# A nanobody against the N-terminal surface of FabA

The surface covered here lies on FabA, a 3-hydroxyacyl-[acyl-carrier-protein] dehydratase from Rhodobacterales. It comprises the N-terminal loop, a short helix with the loop that follows, and the end of a second helix. The binder is a 113-residue nanobody. None of these binders has been made or assayed, and all structures and outcomes are computed.

Target sequence: MPDFPRRFDRDALLACARGELFGPGNAQLPADPMLMMDRITDISADGGAYGKGHVVAELDIRPDLWFFPPHFPGNPVMPGCLMLDGLWQLTGFNLGWRGWTGQGFALGAGQIKLTGMVRPDRRLVRYFVDFTKIIDRRLKMGVADGRLEADGETVCEVKDMRVGLAAAQDAGRGG

Starting nanobody: DVQLVESGGGLVQPGGSLRLSCAASESIAKVYLLAWYRQGPGEQRELVAVIMGSSRTEYADSVKGRFTISRDNAKNMVYLLMSNLRPEDTAVYYCNRWKQGPWGQGTQVTVSS

Co-folded model of the target and the binder:
Amino acid sequence: MPDFPRRFDRDALLACARGELFGPGNAQLPADPMLMMDRITDISADGGAYGKGHVVAELDIRPDLWFFPPHFPGNPVMPGCLMLDGLWQLTGFNLGWRGWTGQGFALGAGQIKLTGMVRPDRRLVRYFVDFTKIIDRRLKMGVADGRLEADGETVCEVKDMRVGLAAAQDAGRGG
Amino acid sequence: DVQLVESGGGLVQPGGSLRLSCAASESIAKVYLLAWYRQGPGEQRELVAVIMGSSRTEYADSVKGRFTISRDNAKNMVYLLMSNLRPEDTAVYYCNRWKQGPWGQGTQVTVSS
């Protein structure tokens, strides 16, 4: 059964970064400039390639994005590590969106294939996350495959990303 | 932490209208997603409508075009305007943060001729 809301614009993602979307002590996206997408265009708990949940998100590519000047001077290209982190961010977002509590943390990834470049002349990056396994025990964890497209061309594939949610110690939250 | 108290329910004829209110005990300015839920007799609680801090809204298919959620952050209020009510809208209605408890007492809406 589809849940909603299924789309989140940039102000919603920034609210998530401030702890205002899922609540204090729960999943957060990073704030700018580490936030790696501008919007989520679709999300589910039971969709995607494996029927175990998915996320689709977008980042508008502009020449003035912070990572282009330093990576690399005179040869700007989106870092592969930020592609992976964007996929991890979305994997954790889905777990919080499902209503799971606790703060998110990346646990690892399996195979990573970088098959193309995202230079400043691209227009749009799309992220795709498809959950393959959901572990709902004392440690709540999702396992997912990830993919990026730049203007419709696959540039990154990641297998077996692992993100968990766990209760964080928060002195300001009470008992 | 934030208490949400629902009111405005009652008995209404099919085709009628009703406005539910939800008063928060604390500021809702930092609560990005607010929602109305309902639970009919013998049914599970279901999400009816959400409203975002940006004022964007989404609705369950069963109520689209008939219900309107709104929020007033200055007054710490959330509202649900229900129009063209049907017997299947009969339920206890709850206001809460999206996908979060605890739940209040709710307010009963009964649509019956």

Numbering runs sequentially along each chain, without an antibody scheme. At the start, the binder's CDR1 lies against the target's D11, A12, A15, E20 and L21. CDR2 and nearby framework residues cover the target's F4, P5, R7 and F8, while CDR3 reaches its F22, W97 and R98. Each mutant is built from the best design so far and compared with it.

## 1. Position 56

As far as predicted binding goes, R to Y at position 56 is neutral. This CDR2 arginine donates a hydrogen bond to the backbone of the target's R7, but also brings two positive charges together. Tyrosine only grazes the target's P5 and R7, so the lost bond and the relieved repulsion may cancel. The swap is not kept.

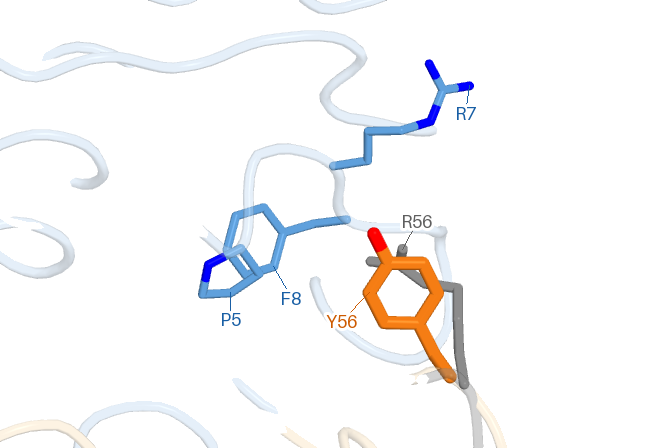
R to Y at position 56 near target P5, R7 and F8, with the old side chain gray, the new one orange and target residues blue. Throughout, dashed lines are the polar contacts of just the one model drawn; the description keeps to bonds found in a majority of the models.

## 2. Positions 33 and 56

The predicted verdict on L to I at position 33 with R to Y at position 56 is detrimental. In CDR1, isoleucine keeps leucine's contact with the target's L21 but not with P5, and the binder's K30 leaves target E20. Since the tyrosine alone is neutral, suspicion falls on isoleucine, whose branch near the backbone may fit poorly. Both swaps are dropped.

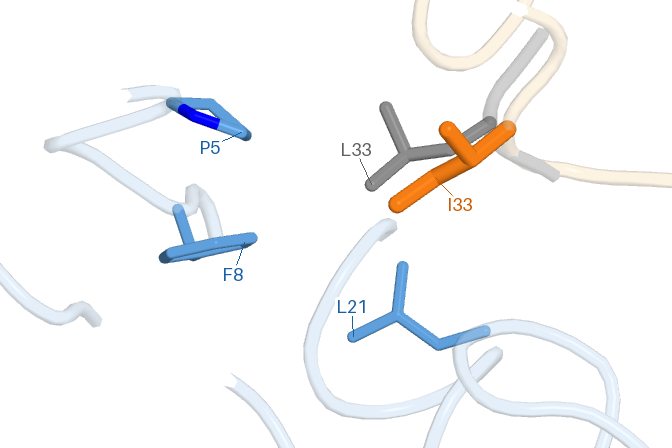
L to I at position 33, with target P5, F8 and L21.

## 3. Position 32

The expectation is that Y to Q at position 32 weakens binding. This CDR1 tyrosine hydrogen-bonds to the target's D11 and lies across A12, A15, E20 and L21. Glutamine retains only A15 and E20, including the backbone hydrogen bond to E20. A flexible amide probably covers this helix face less well, and tyrosine stays.

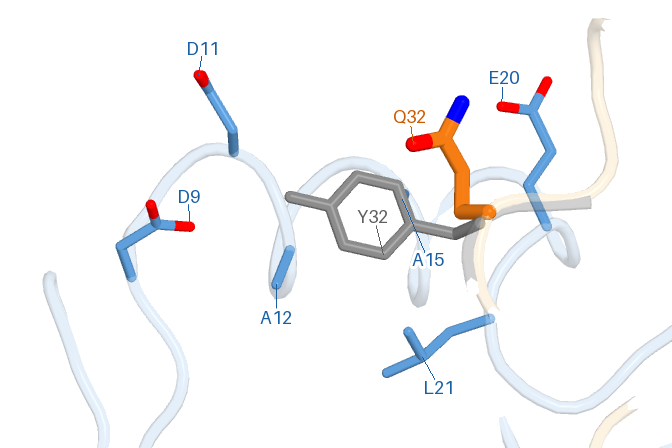
Y to Q at position 32, with target D11, A12, A15, E20 and L21.

## 4. Positions 56 and 99

For predicted binding, R to N at position 56 with K to R at position 99 is beneficial. Asparagine removes the positive charge beside the target's R7 and just brushes D9. In CDR3, arginine gives up lysine's salt bridge to target D3 and rests on target P2 and G99, while the binder's W98 also reaches P2. Either swap could be responsible, and the pair becomes the best design so far.

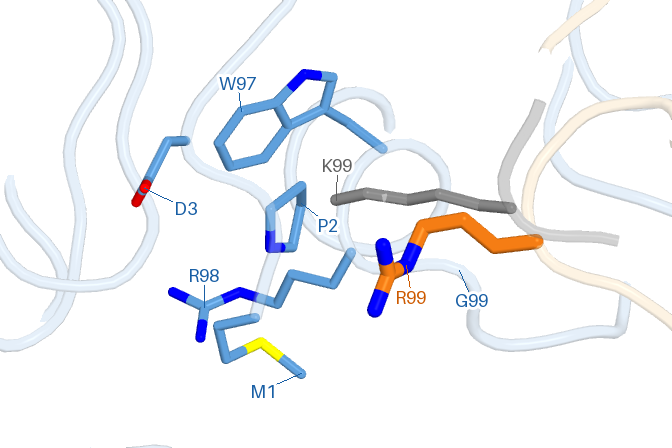
K to R at position 99, with target P2, D3, W97, R98 and G99.

## 5. Positions 32 and 58

The computed verdict on Y to H at position 32 with E to K at position 58 is strongly detrimental. Histidine preserves most of tyrosine's contacts. In CDR2, glutamate lies on the target's F4 and P5 and bonds to the backbone of R6, whereas lysine makes no lasting contact. A positive charge may be unwelcome near the target's R6 and R7, though this mutant cannot separate the swaps. It is discarded.

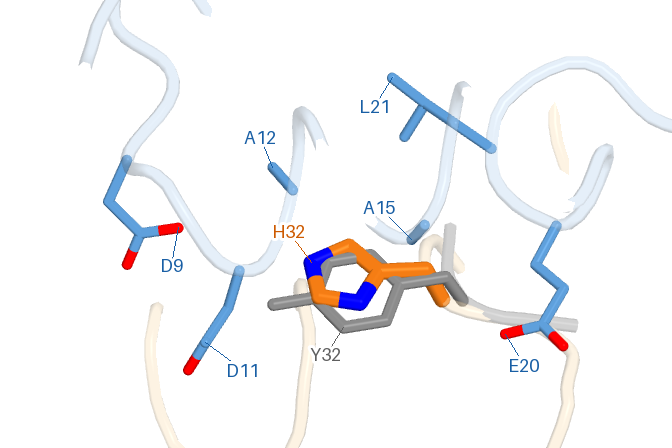
Y to H at position 32, with target D11, A12, A15, E20 and L21.

## 6. Positions 32 and 33

Y to L at position 32 with L to P at position 33 is expected to weaken binding. Leucine touches only the target's D11, and the backbone bond to E20 disappears. Proline still meets target L21, but its constrained backbone may distort CDR1. Neither is retained.

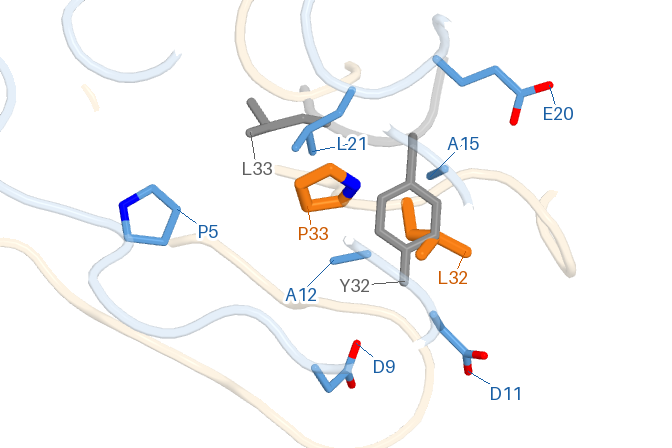
Y to L at position 32 and L to P at position 33, with target D11, A15, E20 and L21.

## 7. Positions 50 and 98

As far as modelled binding goes, V to M at position 50 with W to F at position 98 is highly detrimental. Methionine in CDR2 loses valine's contact with the target's F4, as do the binder's L47 and E58. Phenylalanine in CDR3 reaches F4 but lacks the ring NH that can bond to the backbone of target W97. Either disturbance could be costly, and both swaps are rejected.

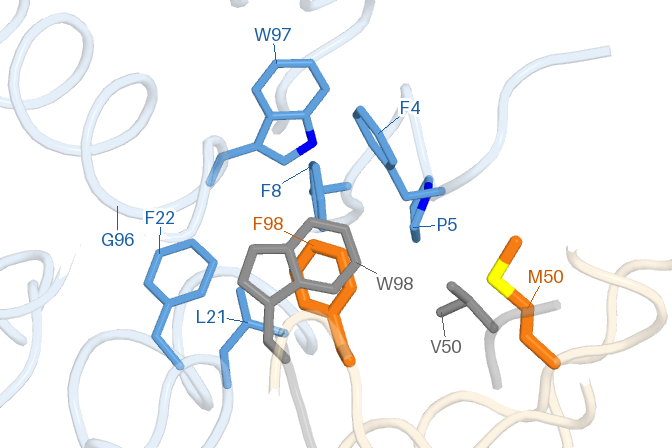
V to M at position 50 and W to F at position 98, with target F4, P5, F22 and W97.

## 8. Position 32

The predicted verdict on Y to H at position 32, now alone, is beneficial. The smaller ring leaves the target's L21 but still covers D11, A12, A15 and E20, and the backbone bond holds. The binder's E58 gains a bond to the backbone of target R7, perhaps because the nanobody seats better. This is now the best design so far, and it points to lysine 58 as the liability in mutant 5.

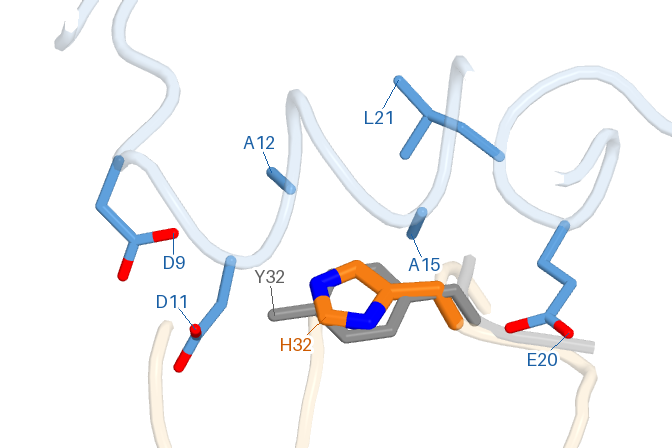
Y to H at position 32, with target D11, A12, A15, E20 and L21.

## 9. Position 99

The expectation is that R to F at position 99 leaves binding unchanged. Phenylalanine rests on the target's P2 and G99 just as arginine does, suggesting that this contact needs no charge. Arginine remains.

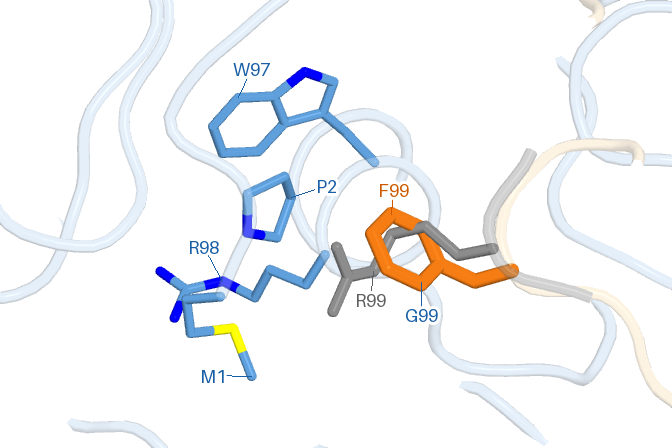
R to F at position 99, with target P2 and G99.

## 10. Position 52

For predicted binding, M to Q at position 52 is detrimental. This CDR2 methionine sits against the target's P5 and F8. Glutamine keeps F8 and bonds to the backbone of R7 and D9, but leaves P5, while CDR3 loses target P2. Here the new bonds apparently fail to repay the lost nonpolar contact, so methionine stays.

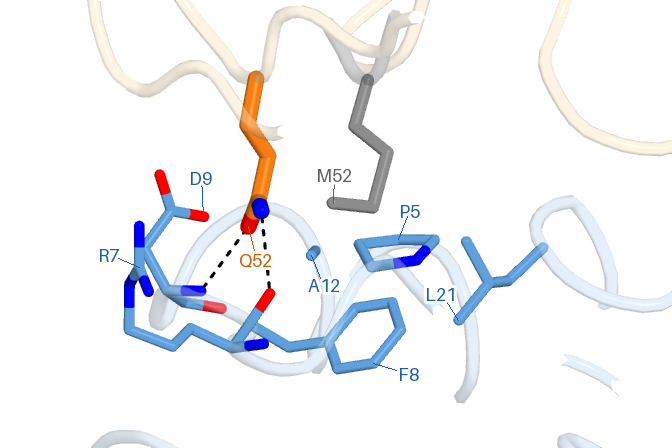
M to Q at position 52, with target P5, R7, F8 and D9.

## 11. Positions 97 and 99

The computed verdict on R to H at position 97 with R to K at position 99 is detrimental. In CDR3, histidine loses arginine's faint contact with the target's G19, G23 and P24. Lysine only skims target P2 and G99. Both swaps thin the interface, and neither is kept.

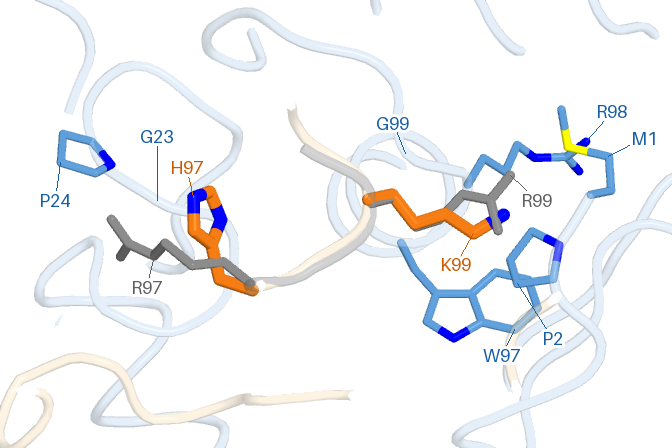
R to H at position 97 and R to K at position 99, with target P2, G23, P24 and G99.

## 12. Position 29

A to L at position 29 is expected to leave binding unchanged. Neither side chain at this CDR1 position settles against the target, so the added bulk has nothing to engage. Alanine remains.

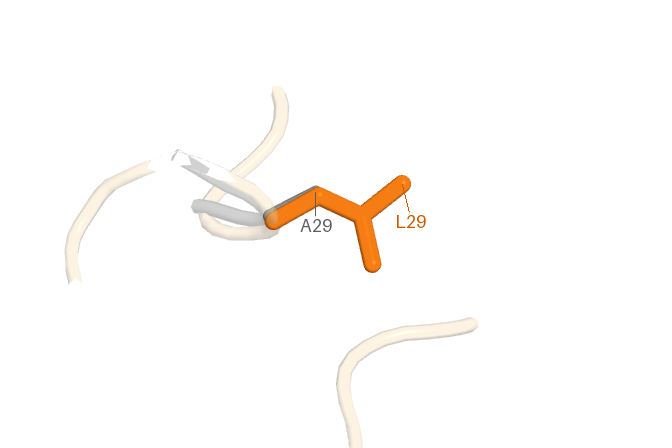
A to L at position 29, with no target residue near enough to draw.

## 13. Positions 31 and 33

As far as predicted binding goes, V to L at position 31 with L to Y at position 33 is severely detrimental. Leucine loses valine's slight touch on the target's E20. Tyrosine adds target P5 to L21, yet the binder's K30 leaves E20 and its H32 loses the backbone bond there. The added bulk may displace CDR1, and the mutant is dropped.

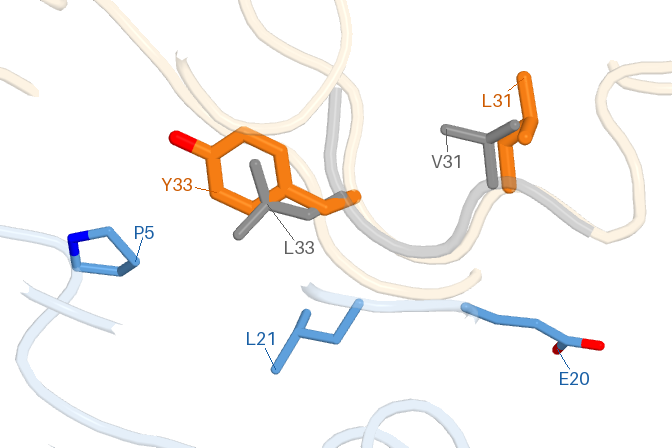
V to L at position 31 and L to Y at position 33, with target P5, E20 and L21.

## 14. Positions 32 and 52

The predicted verdict on H to V at position 32 with M to Q at position 52 is inconsequential. Valine keeps the target's D11, A12 and A15 but releases E20. Glutamine again bonds to the target backbone and now also lies on D9 and A12, while the binder's W98 gains target F8 and L21. This repacking may offset the cost of glutamine alone. The pair is not adopted.

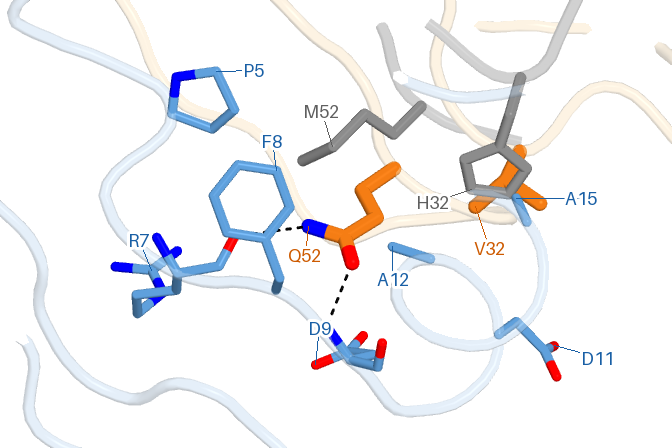
H to V at position 32 and M to Q at position 52, with target R7, F8, D9, D11 and A12.

## 15. Positions 98 and 99

The expectation is that W to Y at position 98 with R to L at position 99 strengthens binding. Tyrosine gives up the target's P2 and P5 but keeps F22, W97 and the hydrogen bond to the W97 backbone. Leucine covers target P2 and G99 without placing a charge near target R98, and the binder's M52 gains target L21. The credit cannot be divided, and the pair becomes the best design so far.

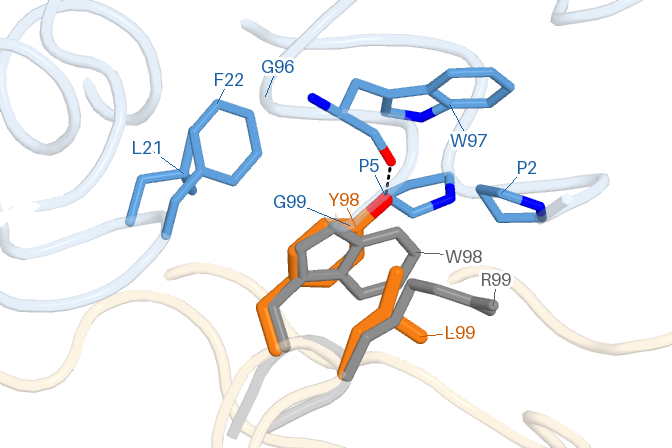
W to Y at position 98 and R to L at position 99, with target P2, F22, W97 and G99.

## 16. Position 97

For modelled binding, R to Y at position 97 is detrimental. Arginine only brushes the target's G23 and P24, and tyrosine finds no stable partner. Such slight contacts hardly explain the result, although the binder's H32 also stops packing against target E20 and its M52 leaves L21. Arginine stays.

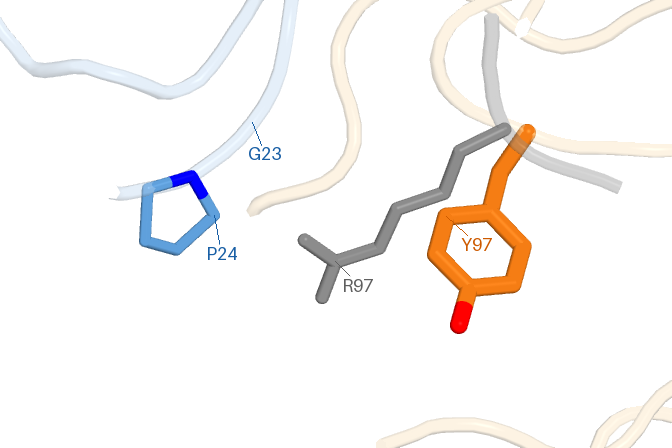
R to Y at position 97, with target G23 and P24.

## 17. Positions 33 and 98

The computed verdict on L to H at position 33 with Y to F at position 98 is strongly detrimental. No reliable pose emerges, so the new contacts are unknown. Histidine puts a polar ring where leucine meets the target's L21, and phenylalanine lacks the hydroxyl able to bond to target W97. Either could matter, and both are discarded.

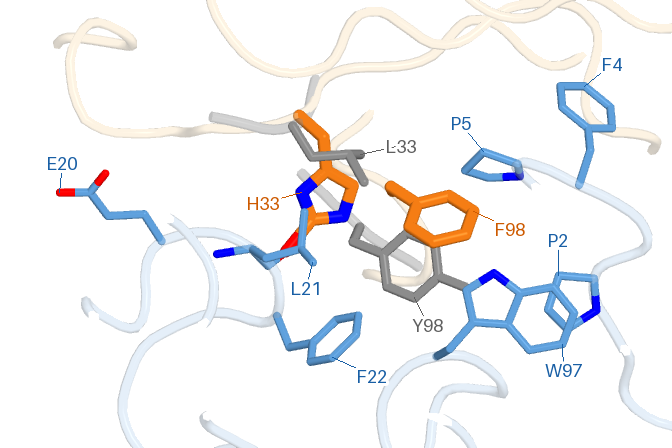
L to H at position 33 and Y to F at position 98, with target L21, F22 and W97.

## 18. Positions 33 and 52

L to Y at position 33 with M to V at position 52 is expected to weaken binding greatly. Tyrosine again reaches the target's P5, and again the backbone bond to E20 is lost. Valine seems too short to replace methionine on target P5, F8 and L21, and the binder's Y98 loses its hydrogen bond. Neither swap is kept.

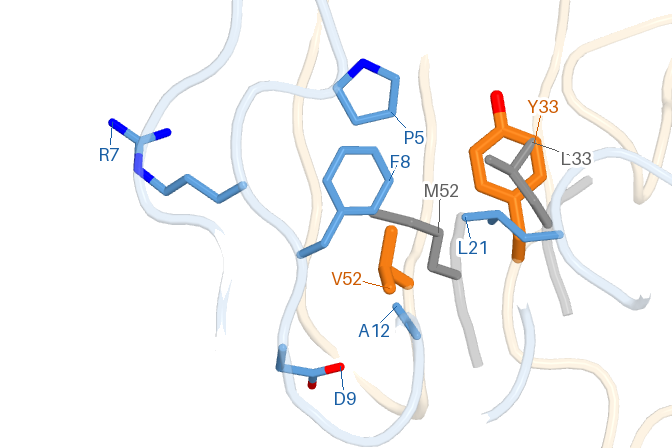
L to Y at position 33 and M to V at position 52, with target P5, F8 and L21.

## What this surface asks of a binder

Mutant 15 is the best design overall, with a confidently modelled interface and predicted binding far better than the start. It differs by Y to H at position 32, R to N at position 56, W to Y at position 98 and K to L at position 99.

Final nanobody: DVQLVESGGGLVQPGGSLRLSCAASESIAKVHLLAWYRQGPGEQRELVAVIMGSSNTEYADSVKGRFTISRDNAKNMVYLLMSNLRPEDTAVYYCNRYLQGPWGQGTQVTVSS

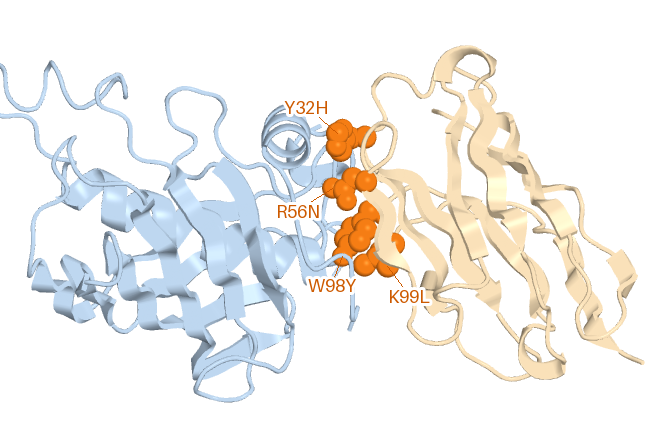
The final complex, with the target pale blue, the binder pale orange and side chains that differ from the start as orange spheres.

The predictions favor nonpolar cover for the target's F4, P5, F8 and L21, supplied by the binder's L33, L47, V50, M52 and A60. Around this core they favor histidine at binder position 32 against the short helix, and glutamate at 58 to accept hydrogen bonds from the backbone of target R6 and R7. Position 98 appears to want an aromatic hydrogen-bond donor against target F22 and W97. Position 99 needs to cover target P2 and G99, with or without a charge, while 56 can do without its arginine.

The predictions argue against lysine at binder position 58 and against replacing R97, despite its faint contacts. Every mutant that replaces L33 or puts phenylalanine at 98 also fares worse, although each carries a second swap. Extra hydrogen bonds, as with glutamine alone at 52, are no assurance of better predicted binding when they cost nonpolar contact.